Side-chain changes in a nanobody directed at a DjlA N-terminal domain protein

An aspartate flanked by leucines marks this site on the co-chaperone DjlA N-terminal domain-containing protein from Rhodobacterales, placing a negative charge beside a hydrophobic, largely helical surface. The binder is a nanobody of 113 residues. All structures and effects on binding described here are computed predictions, not measurements.

Target: MPFILGALALLGAAYFWYSRMRGAADMAGELMEAAGDVRAAARRFGYKLRRKEHPVDGVEEPVVAAAGIAEAFISLDDLPTRGQRTGILQGLQKAYRVDLNGAEEAAVLGRWLVGQCGAPDAAISRIVKKLHSLGGQGALQPLLTVLDTAAGAEGGSLGPRQQEALAEISRRFGV

Starting nanobody: QVQLQESGGGLVQPGGSLRLSCAASGTTDPLIMPGWYRQAPGKERELVASILVGGDADYAESVEGRFTISRDNVKNTLYLQMNSLKPEDTAMYYCRDRVTGSWGQGTQVTVSS

Residues are numbered sequentially along each chain, without an antibody numbering scheme. At the start, the nanobody's CDR1 loop rests on target Leu144, Leu147, Leu166 and Ser170, its CDR2 reaches Lys94, Gln141 and Thr145, and Arg98 of its CDR3 forms a salt bridge with the aspartate, Asp148. Every changed residue belongs to the nanobody, and each trial is made on, and compared with, the running best.

The first trial changes valine 53 to leucine in CDR2, where the valine only grazes target Gln141 and Leu144. The modelled interface improves, and Leu53 is carried forward. The longer side chain reaches target Val175, a hydrophobic contact that plausibly outweighs the loss of a backbone hydrogen bond from nanobody Gly54 to Gln141. Nanobody Ile32 and Val99 also gain contacts with target Leu166 and Gln163, respectively.

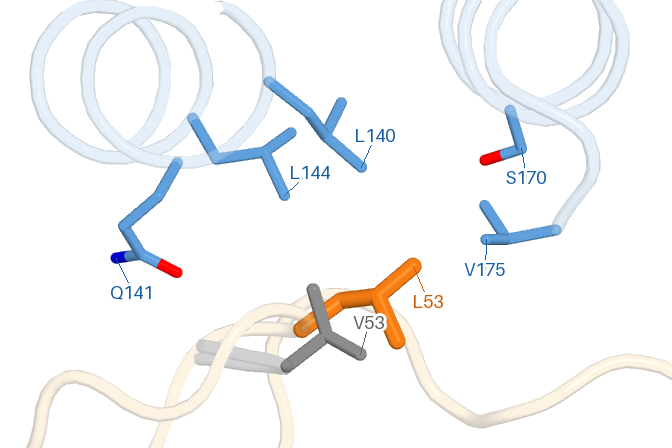
Valine 53 to leucine near target Leu144 and Val175, with the old side chain gray, the new one orange and target residues blue. The close-ups each come from a single predicted structure, whose polar contacts are dashed; only those that persist from model to model count as bonds in the text.

Trial 2 changes leucine 52 to histidine, replacing a CDR2 side chain that lies against target Leu144, Thr145 and Asp148. This is predicted to weaken binding, so Leu52 stays. The histidine hydrogen bonds to Asp148 but leaves Thr145, and the polar contact apparently does not repay the lost packing in this setting.

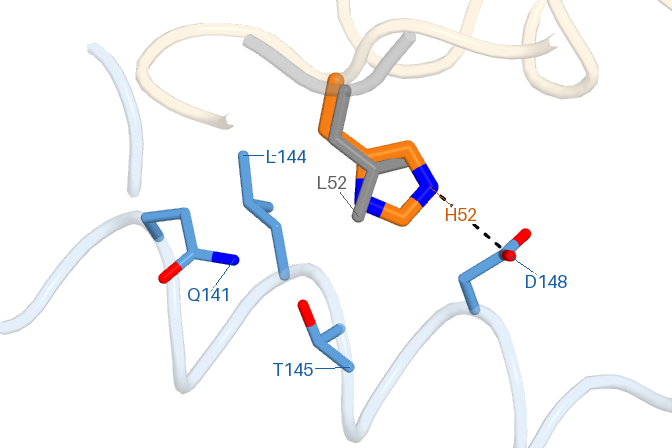
Leucine 52 to histidine beside target Leu144, Thr145 and Asp148.

Trial 3 combines methionine 33 to phenylalanine with leucine 52 to histidine. The CDR1 methionine touches target Leu147, Asp148 and Leu166, and the leucine sits as before. The modelled interface improves greatly, and both changes enter the running best. Phe33 keeps the methionine's partners and adds Leu144 and Leu158. His52 now lies against Gln141, Leu144 and Thr145, hydrogen bonding to the Thr145 side chain and to the backbone of Gln141 and Thr145. Nanobody Val99 gains a backbone hydrogen bond with Leu158. Only Phe33 separates this design from trial 2, which suggests that its ring fills the leucine-lined surface and lets the histidine settle differently.

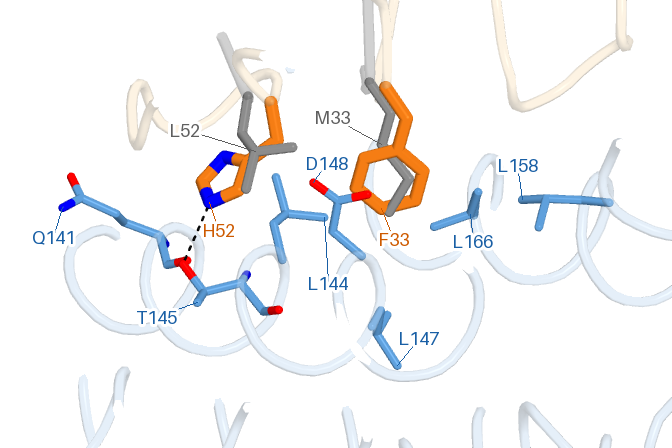
Methionine 33 to phenylalanine and leucine 52 to histidine among target Gln141, Leu144, Thr145, Leu147 and Leu158.

In trial 4, the changes are phenylalanine 33 to tyrosine, amid the target leucines, and aspartate 56 to glycine, at a CDR2 residue hydrogen bonded to target Gln141 and Thr145. Predicted binding weakens, and neither is kept. Tyr33 hydrogen bonds to the backbone of Leu144 and Asp148 but loses Leu147 and Leu158, while Gly56 scarcely meets Gln141. Either the hydroxyl in a hydrophobic setting or the missing carboxylate could be responsible.

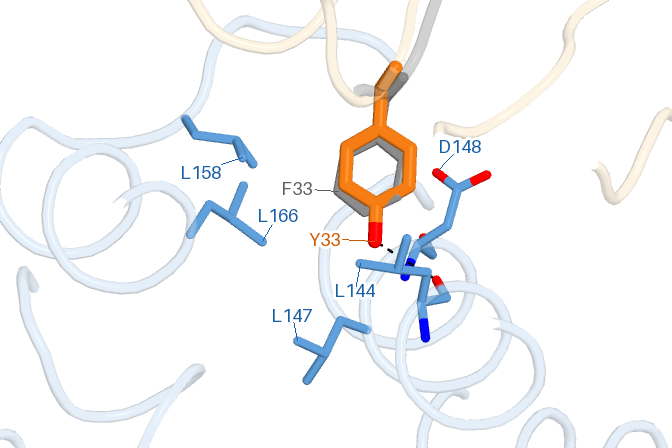
Phenylalanine 33 to tyrosine near target Leu144, Leu147, Asp148 and Leu158.

Trial 5 makes the changes histidine 52 to leucine, leucine 53 to valine and aspartate 56 to valine. The outgoing histidine and aspartate bond to target Gln141 and Thr145, and the leucine touches Val175. The modelled interface deteriorates sharply. Leu52 returns to Leu144, Thr145 and Asp148, Val53 falls short of Val175, and Val56 merely rests against Gln141. Stripping these hydrogen bonds from CDR2 is a likely cost, though the changes cannot be weighed separately.

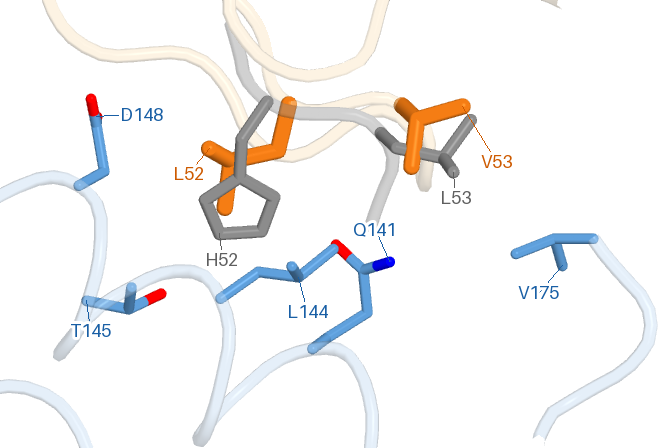
Histidine 52 to leucine and leucine 53 to valine near target Gln141, Thr145 and Val175.

Trial 6 pairs phenylalanine 33 to histidine, in the leucine patch, with threonine 100 to tyrosine, at a CDR3 position that skims target Ser157 and Gln163. The pair is predicted to weaken binding severely. No reliable complex emerges, so new contacts cannot be assigned. A smaller, polar ring may suit the leucines poorly, but the bulky tyrosine could also interfere.

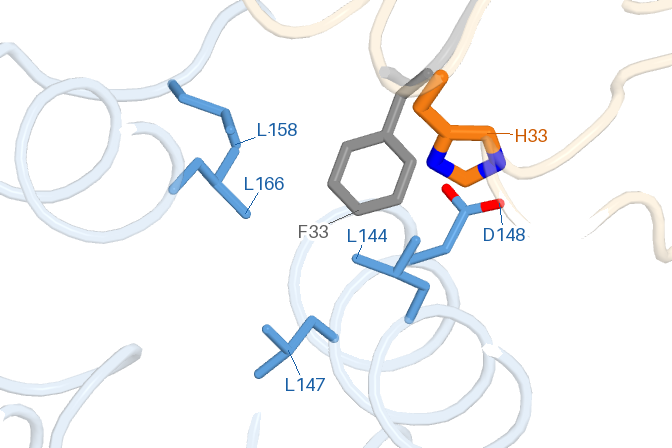
Phenylalanine 33 to histidine, overlaid on the earlier pose, near target Leu144, Leu147 and Leu166.

Trial 7 changes only glycine 101 to methionine, where CDR3 passes lightly by target Ser157. Predicted binding drops steeply, and the nanobody's placement becomes uncertain. So faint a contact does not explain the result; the loop may need glycine's small size or backbone freedom.

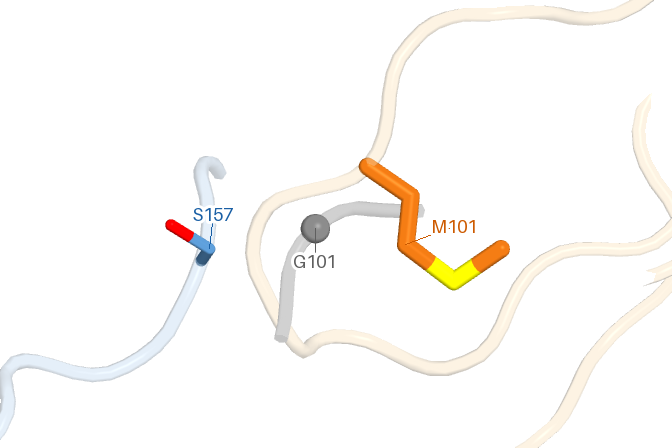
Glycine 101 to methionine, overlaid on the earlier pose, beside target Ser157.

Trial 8 brings together phenylalanine 33 to tyrosine, arginine 96 to tyrosine and threonine 100 to proline. The phenylalanine covers the target leucines, whereas the two CDR3 residues only brush the region around target Ser157. The modelled interface deteriorates greatly, with no dependable binding mode. Tyr33 still allowed a defined complex in trial 4, so the CDR3 changes probably contribute, perhaps through proline's constraint on the backbone.

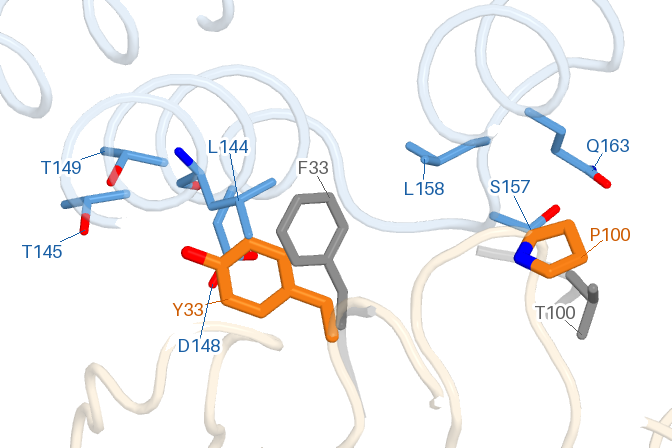
Phenylalanine 33 to tyrosine and threonine 100 to proline, overlaid on the earlier pose, near target Leu144, Ser157 and Gln163.

Trial 9 comprises phenylalanine 33 to valine, aspartate 56 to tyrosine and arginine 96 to serine. These residues face, respectively, the target leucines, Gln141 with Thr145, and the edge of Gly156 and Ser157. A large loss of binding is predicted, and the pose is unresolved. Valine is probably too short to span the leucines, although the aspartate's hydrogen bonds are given up at the same time.

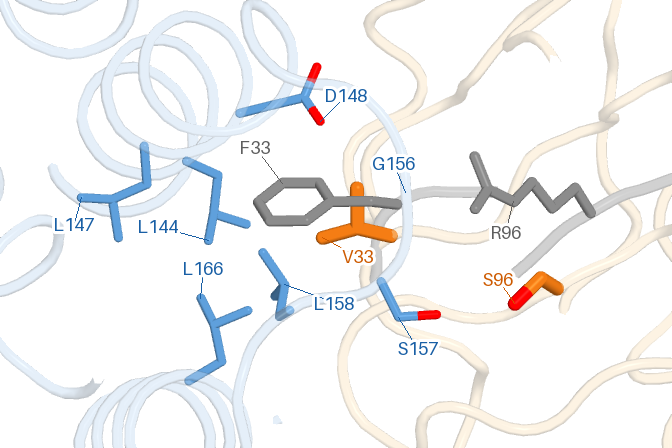
Phenylalanine 33 to valine and arginine 96 to serine near target Leu147, Ser157 and Leu166.

Trial 10 introduces serine 50 to alanine, arginine 96 to glutamate and arginine 98 to valine. Ser50 is marginally in contact with target Asp148 and Arg96 with Gly156 and Ser157, while Arg98 makes the Asp148 salt bridge and a backbone bond to Leu158. The modelled interface deteriorates badly, leaving no trustworthy arrangement. Removing positive charge and adding negative charge near a target aspartate is a plausible cause.

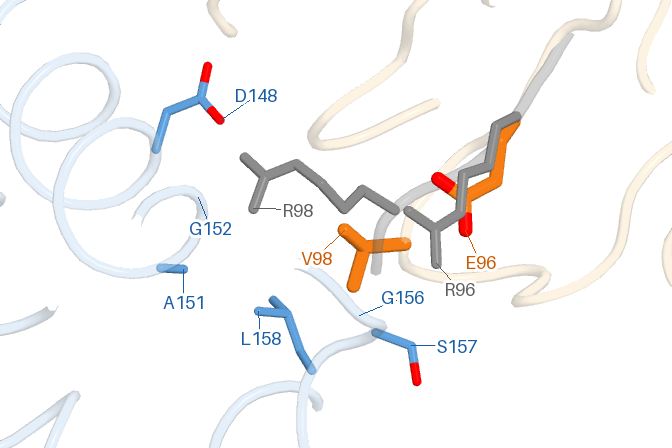
Arginine 98 to valine and arginine 96 to glutamate, overlaid on the earlier pose, near target Asp148 and Ser157.

Trial 11 changes glycine 54 to proline, at a CDR2 position just touching target Gln141 and Leu144. This is predicted to weaken binding greatly. Pro54 leans on Gln141, but nanobody His52 loses its contacts with Gln141 and Leu144 and meets Asp148 instead. The rigid proline seems to displace its neighbour.

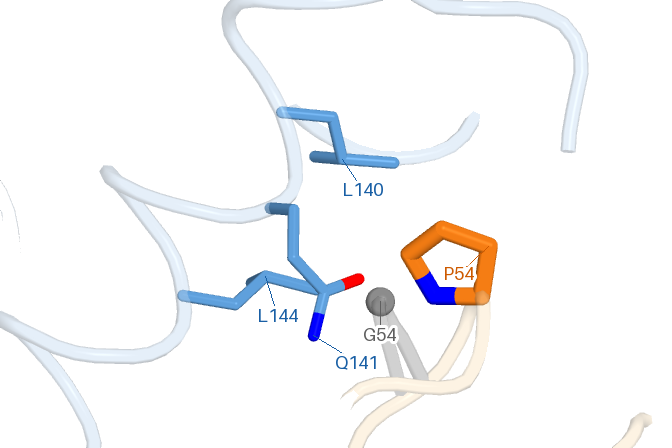
Glycine 54 to proline beside target Gln141 and Leu144.

Trial 12 involves phenylalanine 33 to histidine, glycine 54 to aspartate and valine 99 to tyrosine. Phe33 occupies the leucine patch and Gly54 borders target Gln141. Val99 nestles against target Leu158, Gln163 and Leu166, with backbone hydrogen bonds to the first two. Predicted binding is far weaker, and the model finds no convincing pose. Tyrosine may crowd the valine's niche, but either other change could also be at fault.

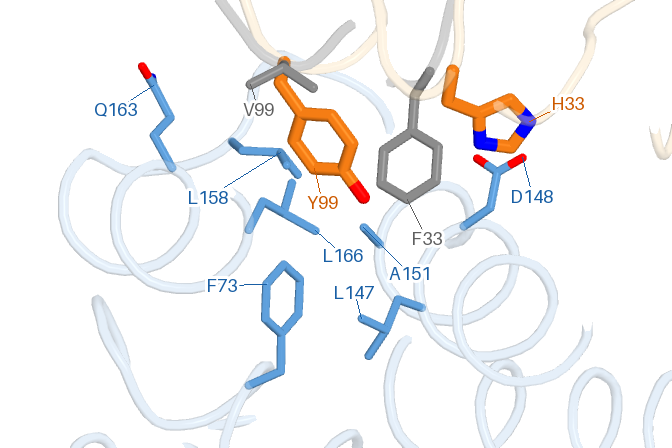
Valine 99 to tyrosine and phenylalanine 33 to histidine, overlaid on the earlier pose, near target Leu158, Gln163 and Leu166.

Trial 13 consists of aspartate 56 to methionine, alanine 57 to serine and arginine 98 to glutamine. The aspartate bonds to target Gln141 and Thr145, the alanine grazes Lys94, and the arginine pairs with Asp148. The modelled interface deteriorates, and the running best stands. Met56 lies along Lys94, Gln141 and Thr145 without hydrogen bonding, Ser57 has no lasting partner, and Gln98 bonds to the Gly156 backbone. The neutral replacements seem unable to match the charged residues' interactions.

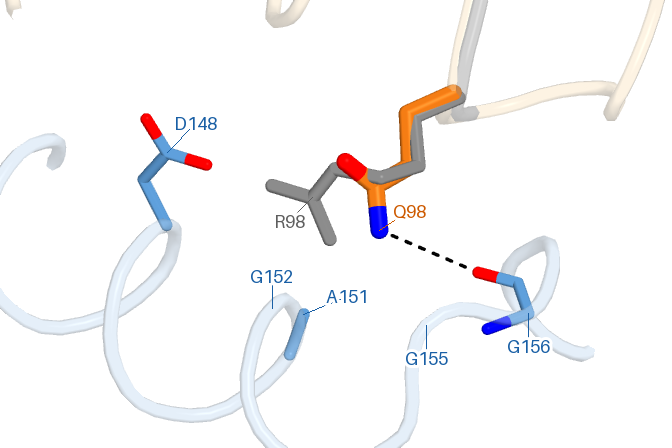
Arginine 98 to glutamine near target Asp148 and Gly156.

Trial 14 changes proline 34 to leucine, aspartate 56 to glutamate and aspartate 58 to serine. Pro34 in CDR1 has no consistent target contact, Asp56 bonds to target Gln141 and Thr145, and Asp58 forms a salt bridge with Lys94. The set is predicted to strengthen binding and is carried forward. Glu56 takes over the Lys94 salt bridge and still bonds to Gln141, though not Thr145. Leu34 and Ser58 make no steady contact, and nanobody Arg98 loses hydrogen bonds to the target backbone. Glutamate's longer reach may explain the gain, but an indirect effect of the other changes remains possible.

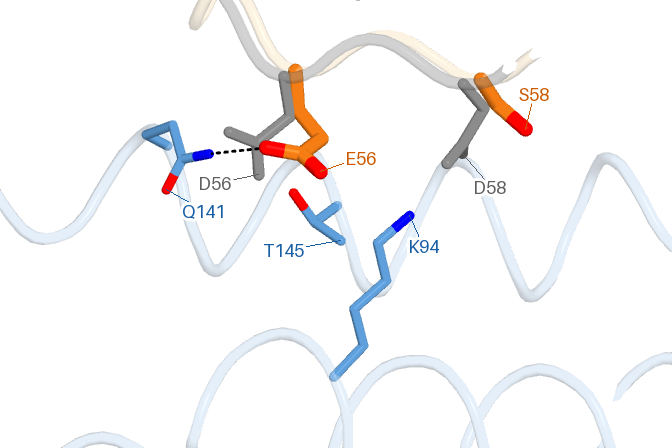
Aspartate 56 to glutamate and aspartate 58 to serine near target Lys94, Gln141 and Thr145.

Trial 15 couples proline 30 to valine with arginine 96 to phenylalanine. The CDR1 proline brushes target Val175, and the arginine skirts the target loop from Gly155 to Ser157. Predicted binding weakens, and both are dropped. Val30 makes no stable contact, while Phe96 settles against Gly156 and Ser157. Nanobody Arg98 gains backbone bonds to that loop but loses its Asp148 salt bridge, and Val99 loses its backbone bond to Leu158. These losses probably outweigh the new contacts.

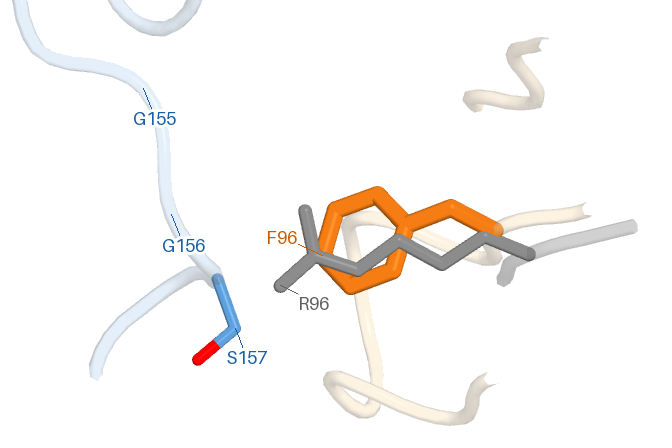
Arginine 96 to phenylalanine beside target Gly155, Gly156 and Ser157.

The best design overall comes from trial 14 and carries Phe33, Leu34, His52, Leu53, Glu56 and Ser58. Its interface is confidently modelled, and its predicted binding is far stronger than that of the starting nanobody.

Final nanobody: QVQLQESGGGLVQPGGSLRLSCAASGTTDPLIFLGWYRQAPGKERELVASIHLGGEASYAESVEGRFTISRDNVKNTLYLQMNSLKPEDTAMYYCRDRVTGSWGQGTQVTVSS

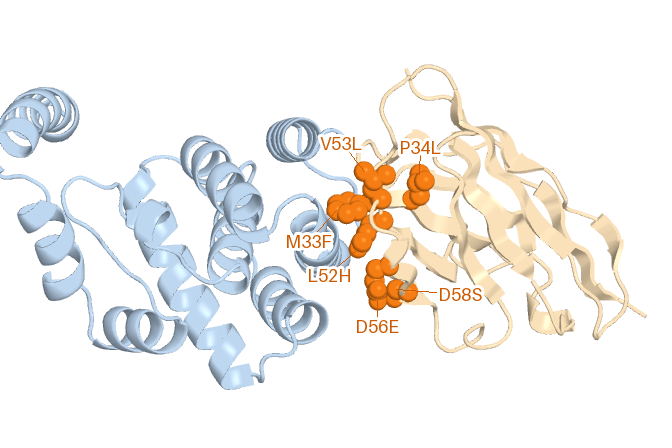
The final complex, with the target pale blue, the nanobody pale orange and side chains that differ from the start as orange spheres.

For this target, the predictions favor a large, nonpolar aromatic side chain at nanobody position 33, spanning target Leu144, Leu147, Leu158 and Leu166. With that phenylalanine present, histidine at 52 fits against Gln141 and Thr145. Leucine at 53 reaches Val175, glutamate at 56 serves both Lys94 and Gln141, arginine at 98 pairs with Asp148, and a compact valine at 99 sits against Leu158, Gln163 and Leu166. The predictions disfavor proline at 54 and methionine at 101, each tested alone in place of glycine. On evidence from combined changes only, they also argue against polar or small residues at 33, uncharged residues at 56 and 98, and replacing Arg96.